# A minibinder for a methylated-DNA methyltransferase domain protein

The target is the methylated-DNA-[protein]-cysteine S-methyltransferase DNA binding domain-containing protein from Alteromonadales.

Target sequence: MIKHVESLSETDKLTPAERIWHTVRLIPPGKVAAYGKIADLAGLPGRARYVGYCLRNLPDSLTLPWHRVLLSSGQIAFKAGTPQAIRQQALLENEHVRVSNNRVNLTEFGWQPSLDVLLHELVF

Starting binder sequence: DDFDEKEFKRLASLFLEAVEKGEKEKAIEYAEAMLKVLAASRRGRRFFGLMRRGLREEIRERFFNQ

Predicted structure:
């Protein structure tokens, strides 16, 4: 099950933005996380707006499940009816995440990382 | 940043070793020590609930799921 703690030297080289991108990549399909939770898990408490910045400024070479990141209320950050909000809703619904009125129920769909992820995959 | 990451990682390694060796009492002791390290820092306290649940489930699966 859980094998070992990942080497500190490899994770110590990540920039704040890389920590955020790494953390977002770990969100499994069918689960979602608030911007502030991603900031917490990346070791950057209080930096929820910075998470948003990092996701809007992804290098072209990176593909991440940005659609799984929401406001703390569960709301999609894009205004309802915009192409971006419609696309995010479609991506979430393809993963069986229910979206109603531009909002997801975080109690039902909120990501709770496993022990393996907490010990081996997160950089904080 | 007041999180003692080095001590936390050291205790995590001891925990995983105790689990592998089937040393239930040591695994519980190391898990409690890990949680104390988290509780001592503002950043660590944000992880406390998630980590406690994960540690409890691992101990339960290894030592009580027979």
């Amino acid at each position: 099950m859980i094998k070992h703690v990942e080497s500190l030297s490899e994770t110590d080289k990540l920039t704040p933005a890389e920590r955020i991108w790494h953390t977002v990549r770990l969100i499994p399909p069918g689960k979602v996380a608030a911007y502030g939770k991603i900031a917490d898990l990346a070791g950057l408490p209080g930096r929820a707006r910075y998470v948003g910045y990092c996701l809007r400024n992804l290098p072209d070479s990176l593909t991440l499940p940005w659609h799984r990141v929401l406001l703390s209320s569960g709301q999609i950050a894009f205004k309802a009816g915009t192409p971006q909000a419609i696309r995010q809703q479609a991506l979430l619904e393809n993963e069986h995440v229910r979206v109603s009125n531009n909002r997801v129920n975080l109690t039902e769909f909120g990501w709770q990382p496993s022990l393996d992820v907490l010990l081996h995959e997160l950089v904080f | 940043d007041d999180f003692d990451e080095k001590e936390f990682k050291r205790l995590a390694s001891l925990f995983l070793e105790a689990v592998e060796k089937g040393e239930k009492e040591k695994a519980i002791e190391y898990a409690e020590a890990m949680l104390k390290v988290l509780a001592a820092s503002r950043r660590g306290r944000r992880f406390f609930g998630l980590m406690r649940r994960g540690l409890r489930e691992e101990i339960r699966e290894r030592f009580f799921n027979q």

Every structure and binding outcome here is computed; none has been measured.

## Binder helices 1 and 3 against the target

Problem: Would L16A with G54P make a better predicted binder?

Solution: Probably not; it looks worse. Binder Leu16, in helix 1, rests against target Leu119, while binder Gly54, in helix 3, grazes target Leu115. The candidate has no reliable bound pose. Alanine removes hydrophobic surface and proline can disrupt a helix, so either mutation could be responsible.

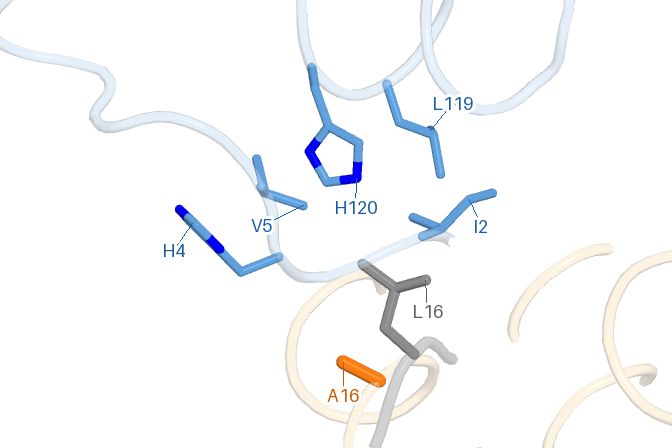
L16A, overlaid on the earlier pose near target Val5, Leu119 and His120, with the old side chain gray, the new one orange and target residues blue. Only one of the repeated predictions is pictured each time, with dashes for its possible hydrogen bonds; only those that persist from model to model count as bonds in the text.

Problem: Can R46E be regarded as beneficial for engaging the target?

Solution: No, it is predicted to be detrimental. Binder Arg46, in helix 3, forms a salt bridge with target Asp40 and touches target Pro45. With glutamate, the binder cannot be placed confidently. Reversing the charge plausibly turns attraction to Asp40 into repulsion.

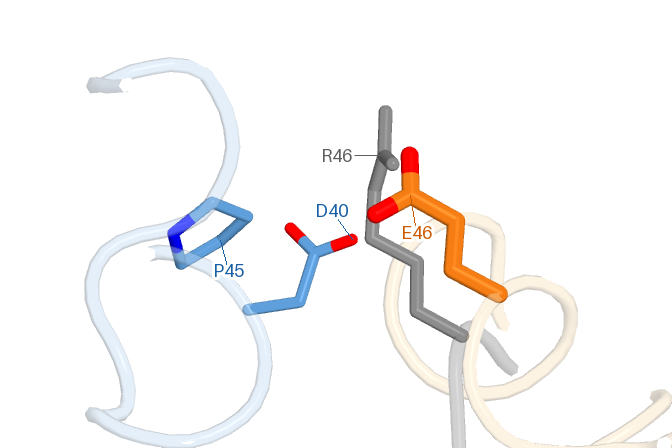
R46E beside target Asp40 and Pro45.

Problem: If the binder carried E58Y, would its predicted binding get stronger?

Solution: No, it is expected to weaken. Binder Glu58, in helix 3, lies against target Leu115, and the tyrosine candidate yields no dependable complex. An aromatic ring might seem a natural partner for leucine, but its bulk or the lost charge may count against it.

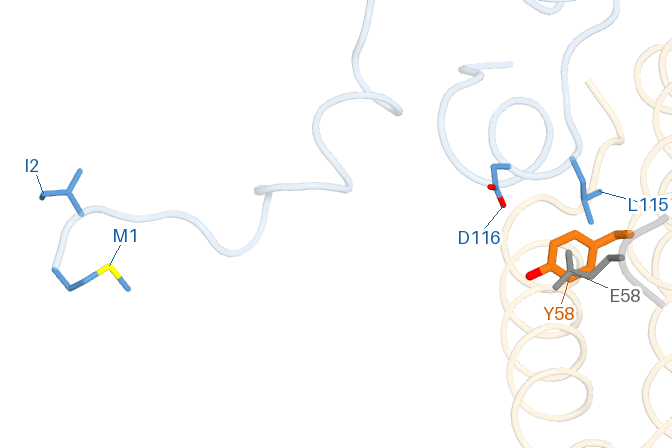
E58Y with target Met1, Ile2, Leu115 and Asp116.

Problem: Does the candidate with R46I and E58I hold the target more tightly in the model?

Solution: Seemingly not; its predicted grip loosens. Binder Arg46 meets target Asp40 and Pro45, and binder Glu58 meets target Leu115; with two isoleucines, the pose is uncertain. Isoleucine cannot form a salt bridge and favors helices less than either original residue, though the two effects cannot be separated.

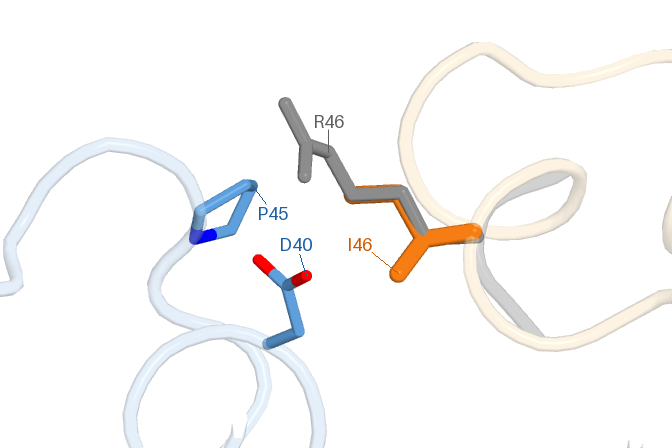
R46I, overlaid on the earlier pose beside target Asp40 and Pro45.

Problem: What verdict would you give L16H?

Solution: Unfavorable; predicted binding goes down. Binder Leu16 makes a hydrophobic contact with target Leu119, and no convincing pose emerges with histidine. A polar ring probably suits that surface less well than leucine does.

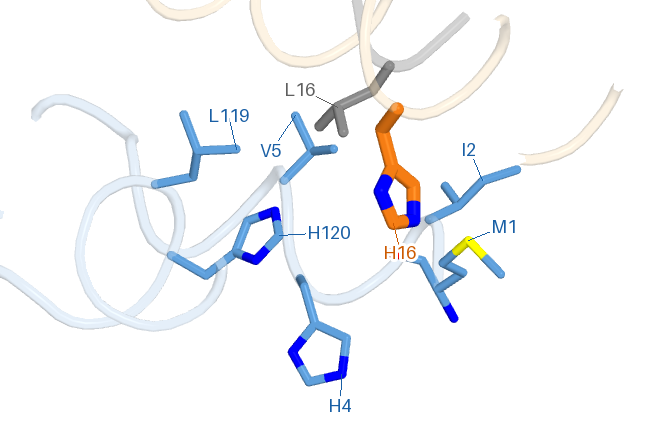
L16H near target Ile2, Val5, Leu119 and His120.

Problem: Which direction does predicted binding move with F8Y and F47H?

Solution: Downward. Binder Phe8, in helix 1, touches target Leu119, while binder Phe47, in helix 3, sits among target Leu41, Leu122 and Phe124. The candidate's placement is unresolved. Both mutations bring polar groups to oily contacts, a likely cost that cannot be assigned to either alone.

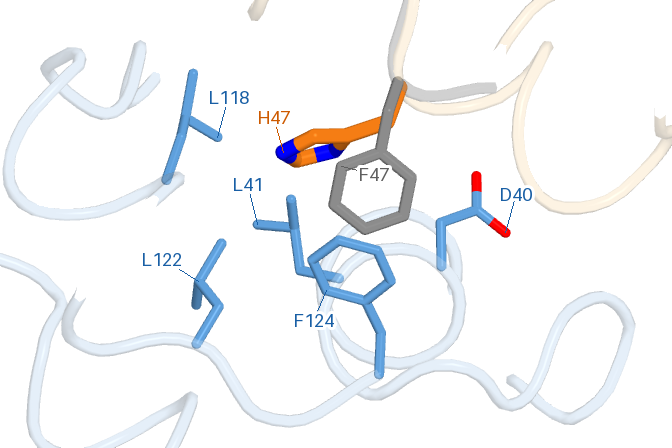
F47H, overlaid on the earlier pose among target Leu41, Leu118, Leu122 and Phe124.

Problem: Would F15N with R53F make the binder better?

Solution: Probably not; the prediction is worse. Binder Phe15, in helix 1, contacts target Leu115, and binder Arg53, in helix 3, contacts target Gln112. No trustworthy pose shows what replaces these pairings. Asparagine offers leucine little hydrophobic surface, and phenylalanine is a less polar neighbor for glutamine; either may hurt. The starting design remains the current lead.

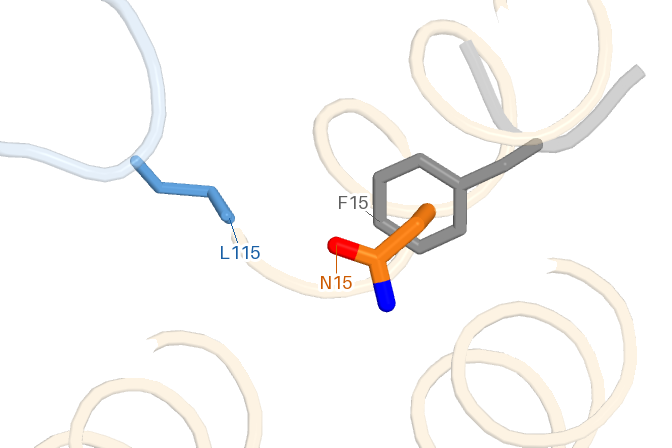
F15N next to target Leu115.

## The middle of helix 3 and target Leu118

Problem: Can M51I be regarded as beneficial for engaging the target?

Solution: Yes, the predicted benefit is large, and this candidate becomes the current lead. Binder Met51 lies against target Leu118 and Leu119, and Ile51 keeps both partners. Elsewhere, binder Arg46 loses contact with target Pro45. These contacts do not explain the gain, though the compact, less flexible isoleucine may fit the leucines more snugly.

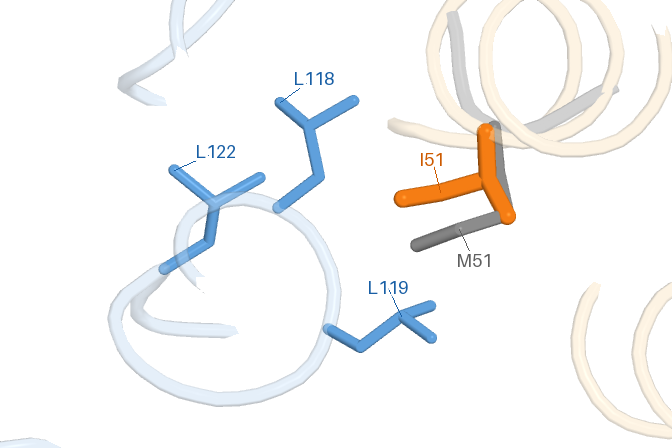
M51I with target Leu118, Leu119 and Leu122, the old binder overlaid on the new pose.

Problem: If the current lead carried G54A, would its predicted binding get stronger?

Solution: Yes, it is expected to strengthen, and G54A joins M51I in the current lead. Like glycine, binder Ala54 only brushes target Leu115 and Leu118, while binder Arg43 gains a contact with target Asp12. Alanine favors helices more than glycine does, so it may steady helix 3 while adding little bulk.

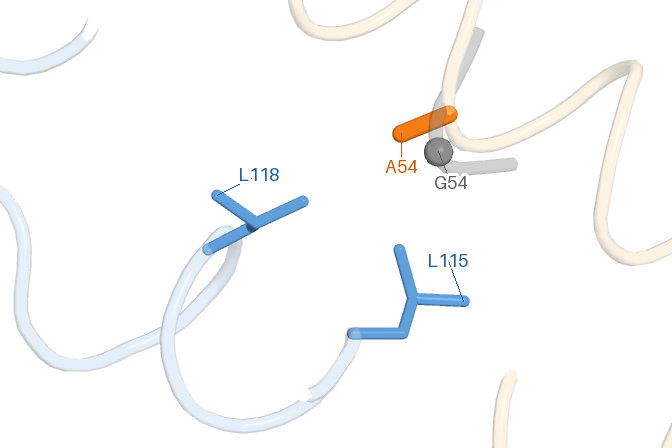
G54A near target Leu115 and Leu118.

## Helix 2 and the surrounding positions

Problem: Does the candidate with K24M and G49P hold the target more tightly in the model?

Solution: Seemingly not; its predicted grip stays similar, and the pair is not kept. Binder positions 24, in helix 2, and 49, in helix 3, make no consistent target contact before or after, which fits the flat result.

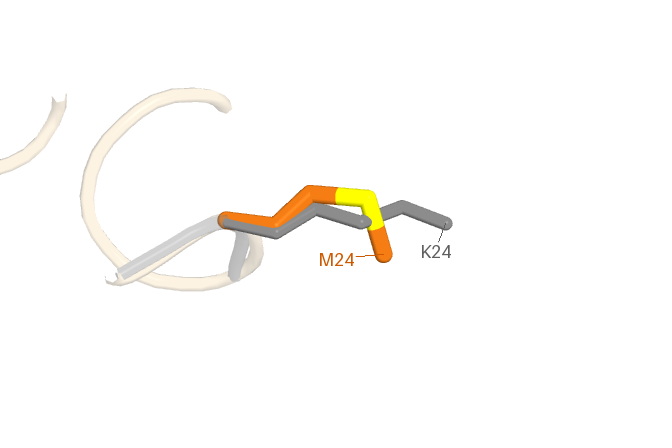
K24M, with the old binder overlaid on the new pose and no target residue close enough to draw.

Problem: What verdict would you give L38W?

Solution: Strongly unfavorable; predicted binding falls sharply. Binder Leu38, in helix 2, touches Phe124, the last residue of the target chain. With tryptophan, no reliable complex forms in the model. Both side chains are hydrophobic, so the likely trouble is size: the large ring may crowd Phe124 or the binder's own helices.

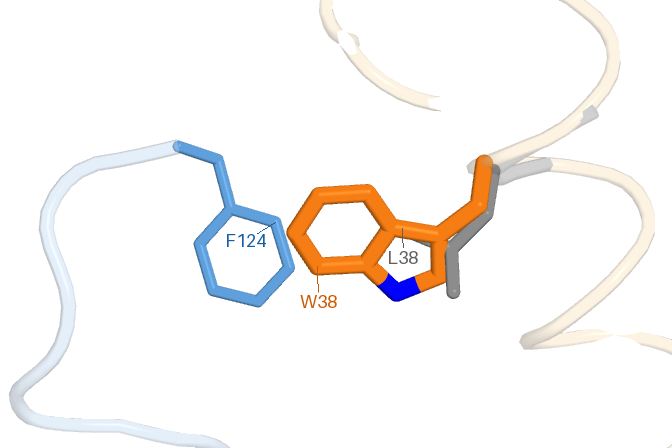
L38W, overlaid on the earlier pose beside target Phe124.

## Along helix 3, from the target's loops to its leucines

Problem: Which direction does predicted binding move with R43K?

Solution: Downward. Binder Arg43 touches target Thr11, Asp12 and Phe124, forming a salt bridge with Asp12 and hydrogen bonds to Thr11 and the Phe124 backbone. Lysine still touches Thr11 and Phe124 but loses those polar interactions. Positive charge alone seems insufficient; arginine's broad guanidinium group can engage several partners at once.

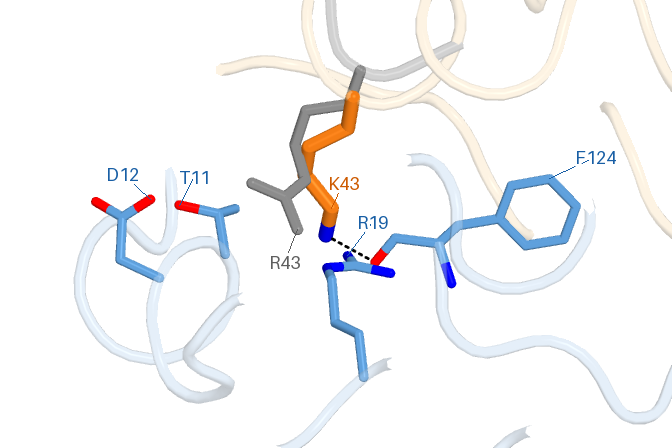
R43K among target Thr11, Asp12, Arg19 and Phe124.

Problem: Would A54E make the binder better?

Solution: Probably not; it is predicted to be worse. Where binder Ala54 skims target Leu115 and Leu118, glutamate presses against Leu118. Binder Leu16 gains contact with target Asp116, and binder Arg53 gains a salt bridge with target Asp40. However, binder Ile51 loses target Leu118 and Leu119, while binder Arg43 loses its packing against target Asp12 and nears the like-charged target Lys13. The longer side chain seems to shift the interface, costing more than it adds.

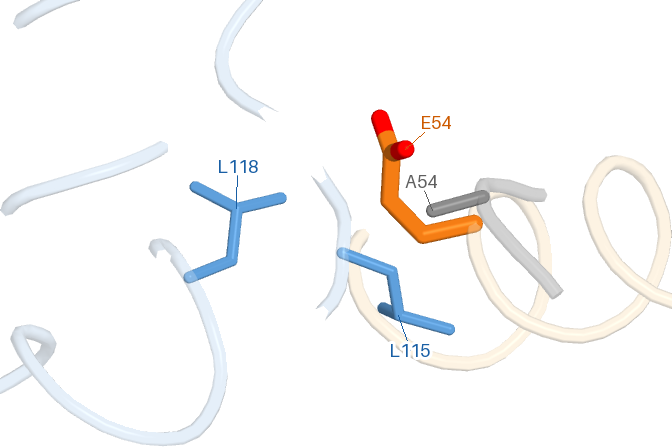
A54E beside target Leu115 and Leu118.

Problem: Can R43Y be regarded as beneficial for engaging the target?

Solution: No, it is predicted to be highly detrimental. Binder Arg43 links target Thr11, Asp12 and Phe124, whereas the tyrosine candidate has no well-defined pose. Tyrosine lacks both the guanidinium group and the charge that lysine retains, which may explain the steeper fall.

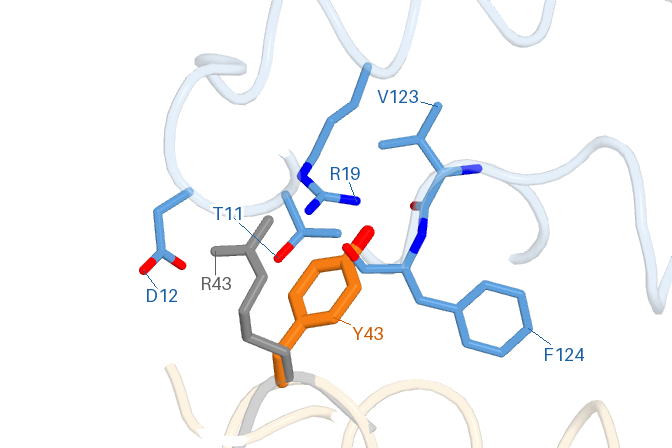
R43Y, overlaid on the earlier pose near target Thr11, Asp12, Arg19 and Phe124.

Problem: If the binder carried L55Y, would its predicted binding get stronger?

Solution: No, it is expected to weaken greatly. Binder Leu55 nestles against target Leu115 and Leu119, and tyrosine leaves the binding arrangement uncertain. A larger ring with a polar tip probably fits poorly among these leucines.

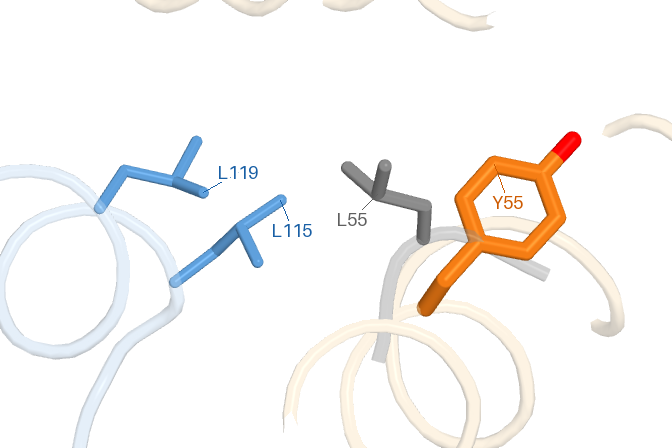
L55Y, overlaid on the earlier pose beside target Leu115 and Leu119.

Problem: Does the candidate with G49P and R52A hold the target more tightly in the model?

Solution: Seemingly yes; predicted binding improves, and both mutations enter the current lead. Neither binder position has a lasting target contact before or after, so contacts do not explain the gain. An effect on the shape of helix 3 is possible. The flat result for G49P with K24M suggests a role for R52A, but neither mutation is tested alone.

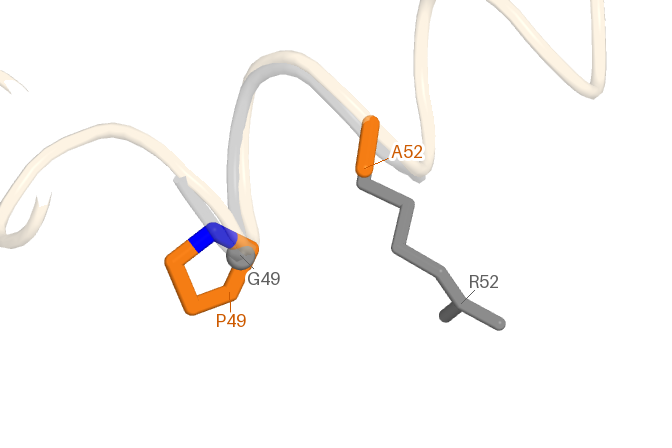
G49P and R52A, with no target residue close enough to draw.

Problem: What verdict would you give A54L?

Solution: Very unfavorable; predicted binding drops steeply. Binder Ala54 lightly touches target Leu115 and Leu118, whereas leucine settles against Leu115. Binder Ile51 loses target Leu118, and binder Leu16 loses target Leu115. Target Asp12 gains a salt bridge with binder Arg42 but also a like-charged neighbor in binder Asp1. Binder Phe47 reaches target Val123, and binder Arg43 moves away from target Arg19. As with glutamate, added bulk appears to displace more valuable packing.

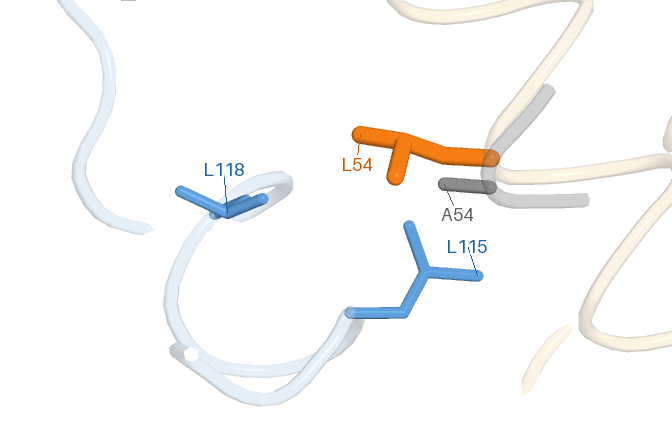
A54L beside target Leu115 and Leu118.

Problem: Which direction does predicted binding move with A54T?

Solution: Sharply downward. Threonine turns binder Ala54's glancing contact into packing against target Leu118, while binder Ile51 loses target Leu118 and Phe124. Binder Phe47 gains target Val123, and binder Arg46 meets target Arg19 as binder Arg43 leaves it. Even a modest increase in size seems to dislodge Ile51, and threonine's branching may also strain the helix.

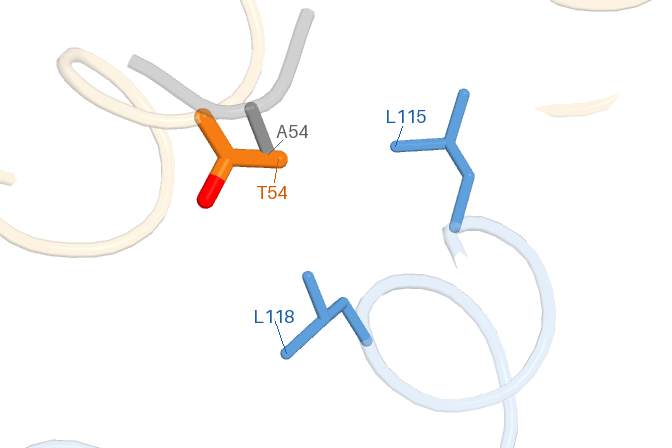
A54T beside target Leu115 and Leu118.

## The whole interface

The best design carries G49P, M51I, R52A and G54A. It is predicted to bind far better than the starting design, with a confidently modelled interface.

Final binder sequence: DDFDEKEFKRLASLFLEAVEKGEKEKAIEYAEAMLKVLAASRRGRRFFPLIARALREEIRERFFNQ

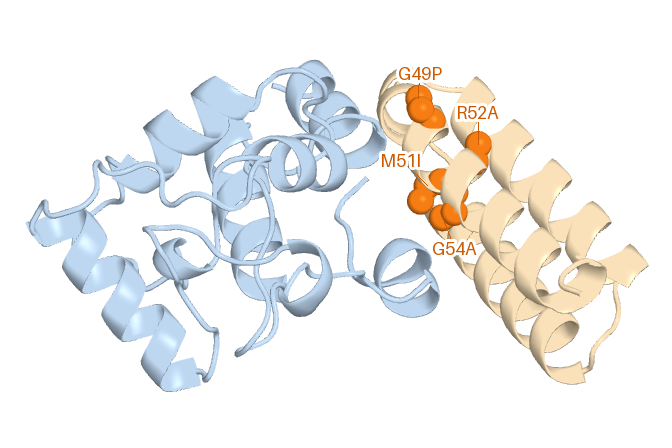
The final complex, with the target pale blue, the binder pale orange and side chains that differ from the start as orange spheres.

The predictions favor a closely fitted hydrophobic face over target Leu115, Leu118, Leu119 and Phe124. Binder Ile51, preferred to methionine, reaches the last three, while binder Leu16 and Leu55 each span Leu115 and Leu119. Binder Phe8, Phe15, Leu38 and Phe47 extend this face. At binder position 54, alanine fares best, probably because it supports the helix without pushing Ile51 off target Leu118.

At the polar edge, the predictions favor arginine at binder positions 43 and 46. In the final model, Arg43 hydrogen-bonds to the backbones of target Glu10 and Phe124, and Arg46 forms its salt bridge with target Asp12 in place of Asp40. They also favor keeping binder Glu58 and, away from the contacts, pairing binder Pro49 with Ala52.

The changes to avoid, according to these predictions, are polar groups in the hydrophobic face, large rings at binder positions 38 and 55, loss of either edge arginine, and side chains larger than alanine at position 54, even when they add contacts of their own.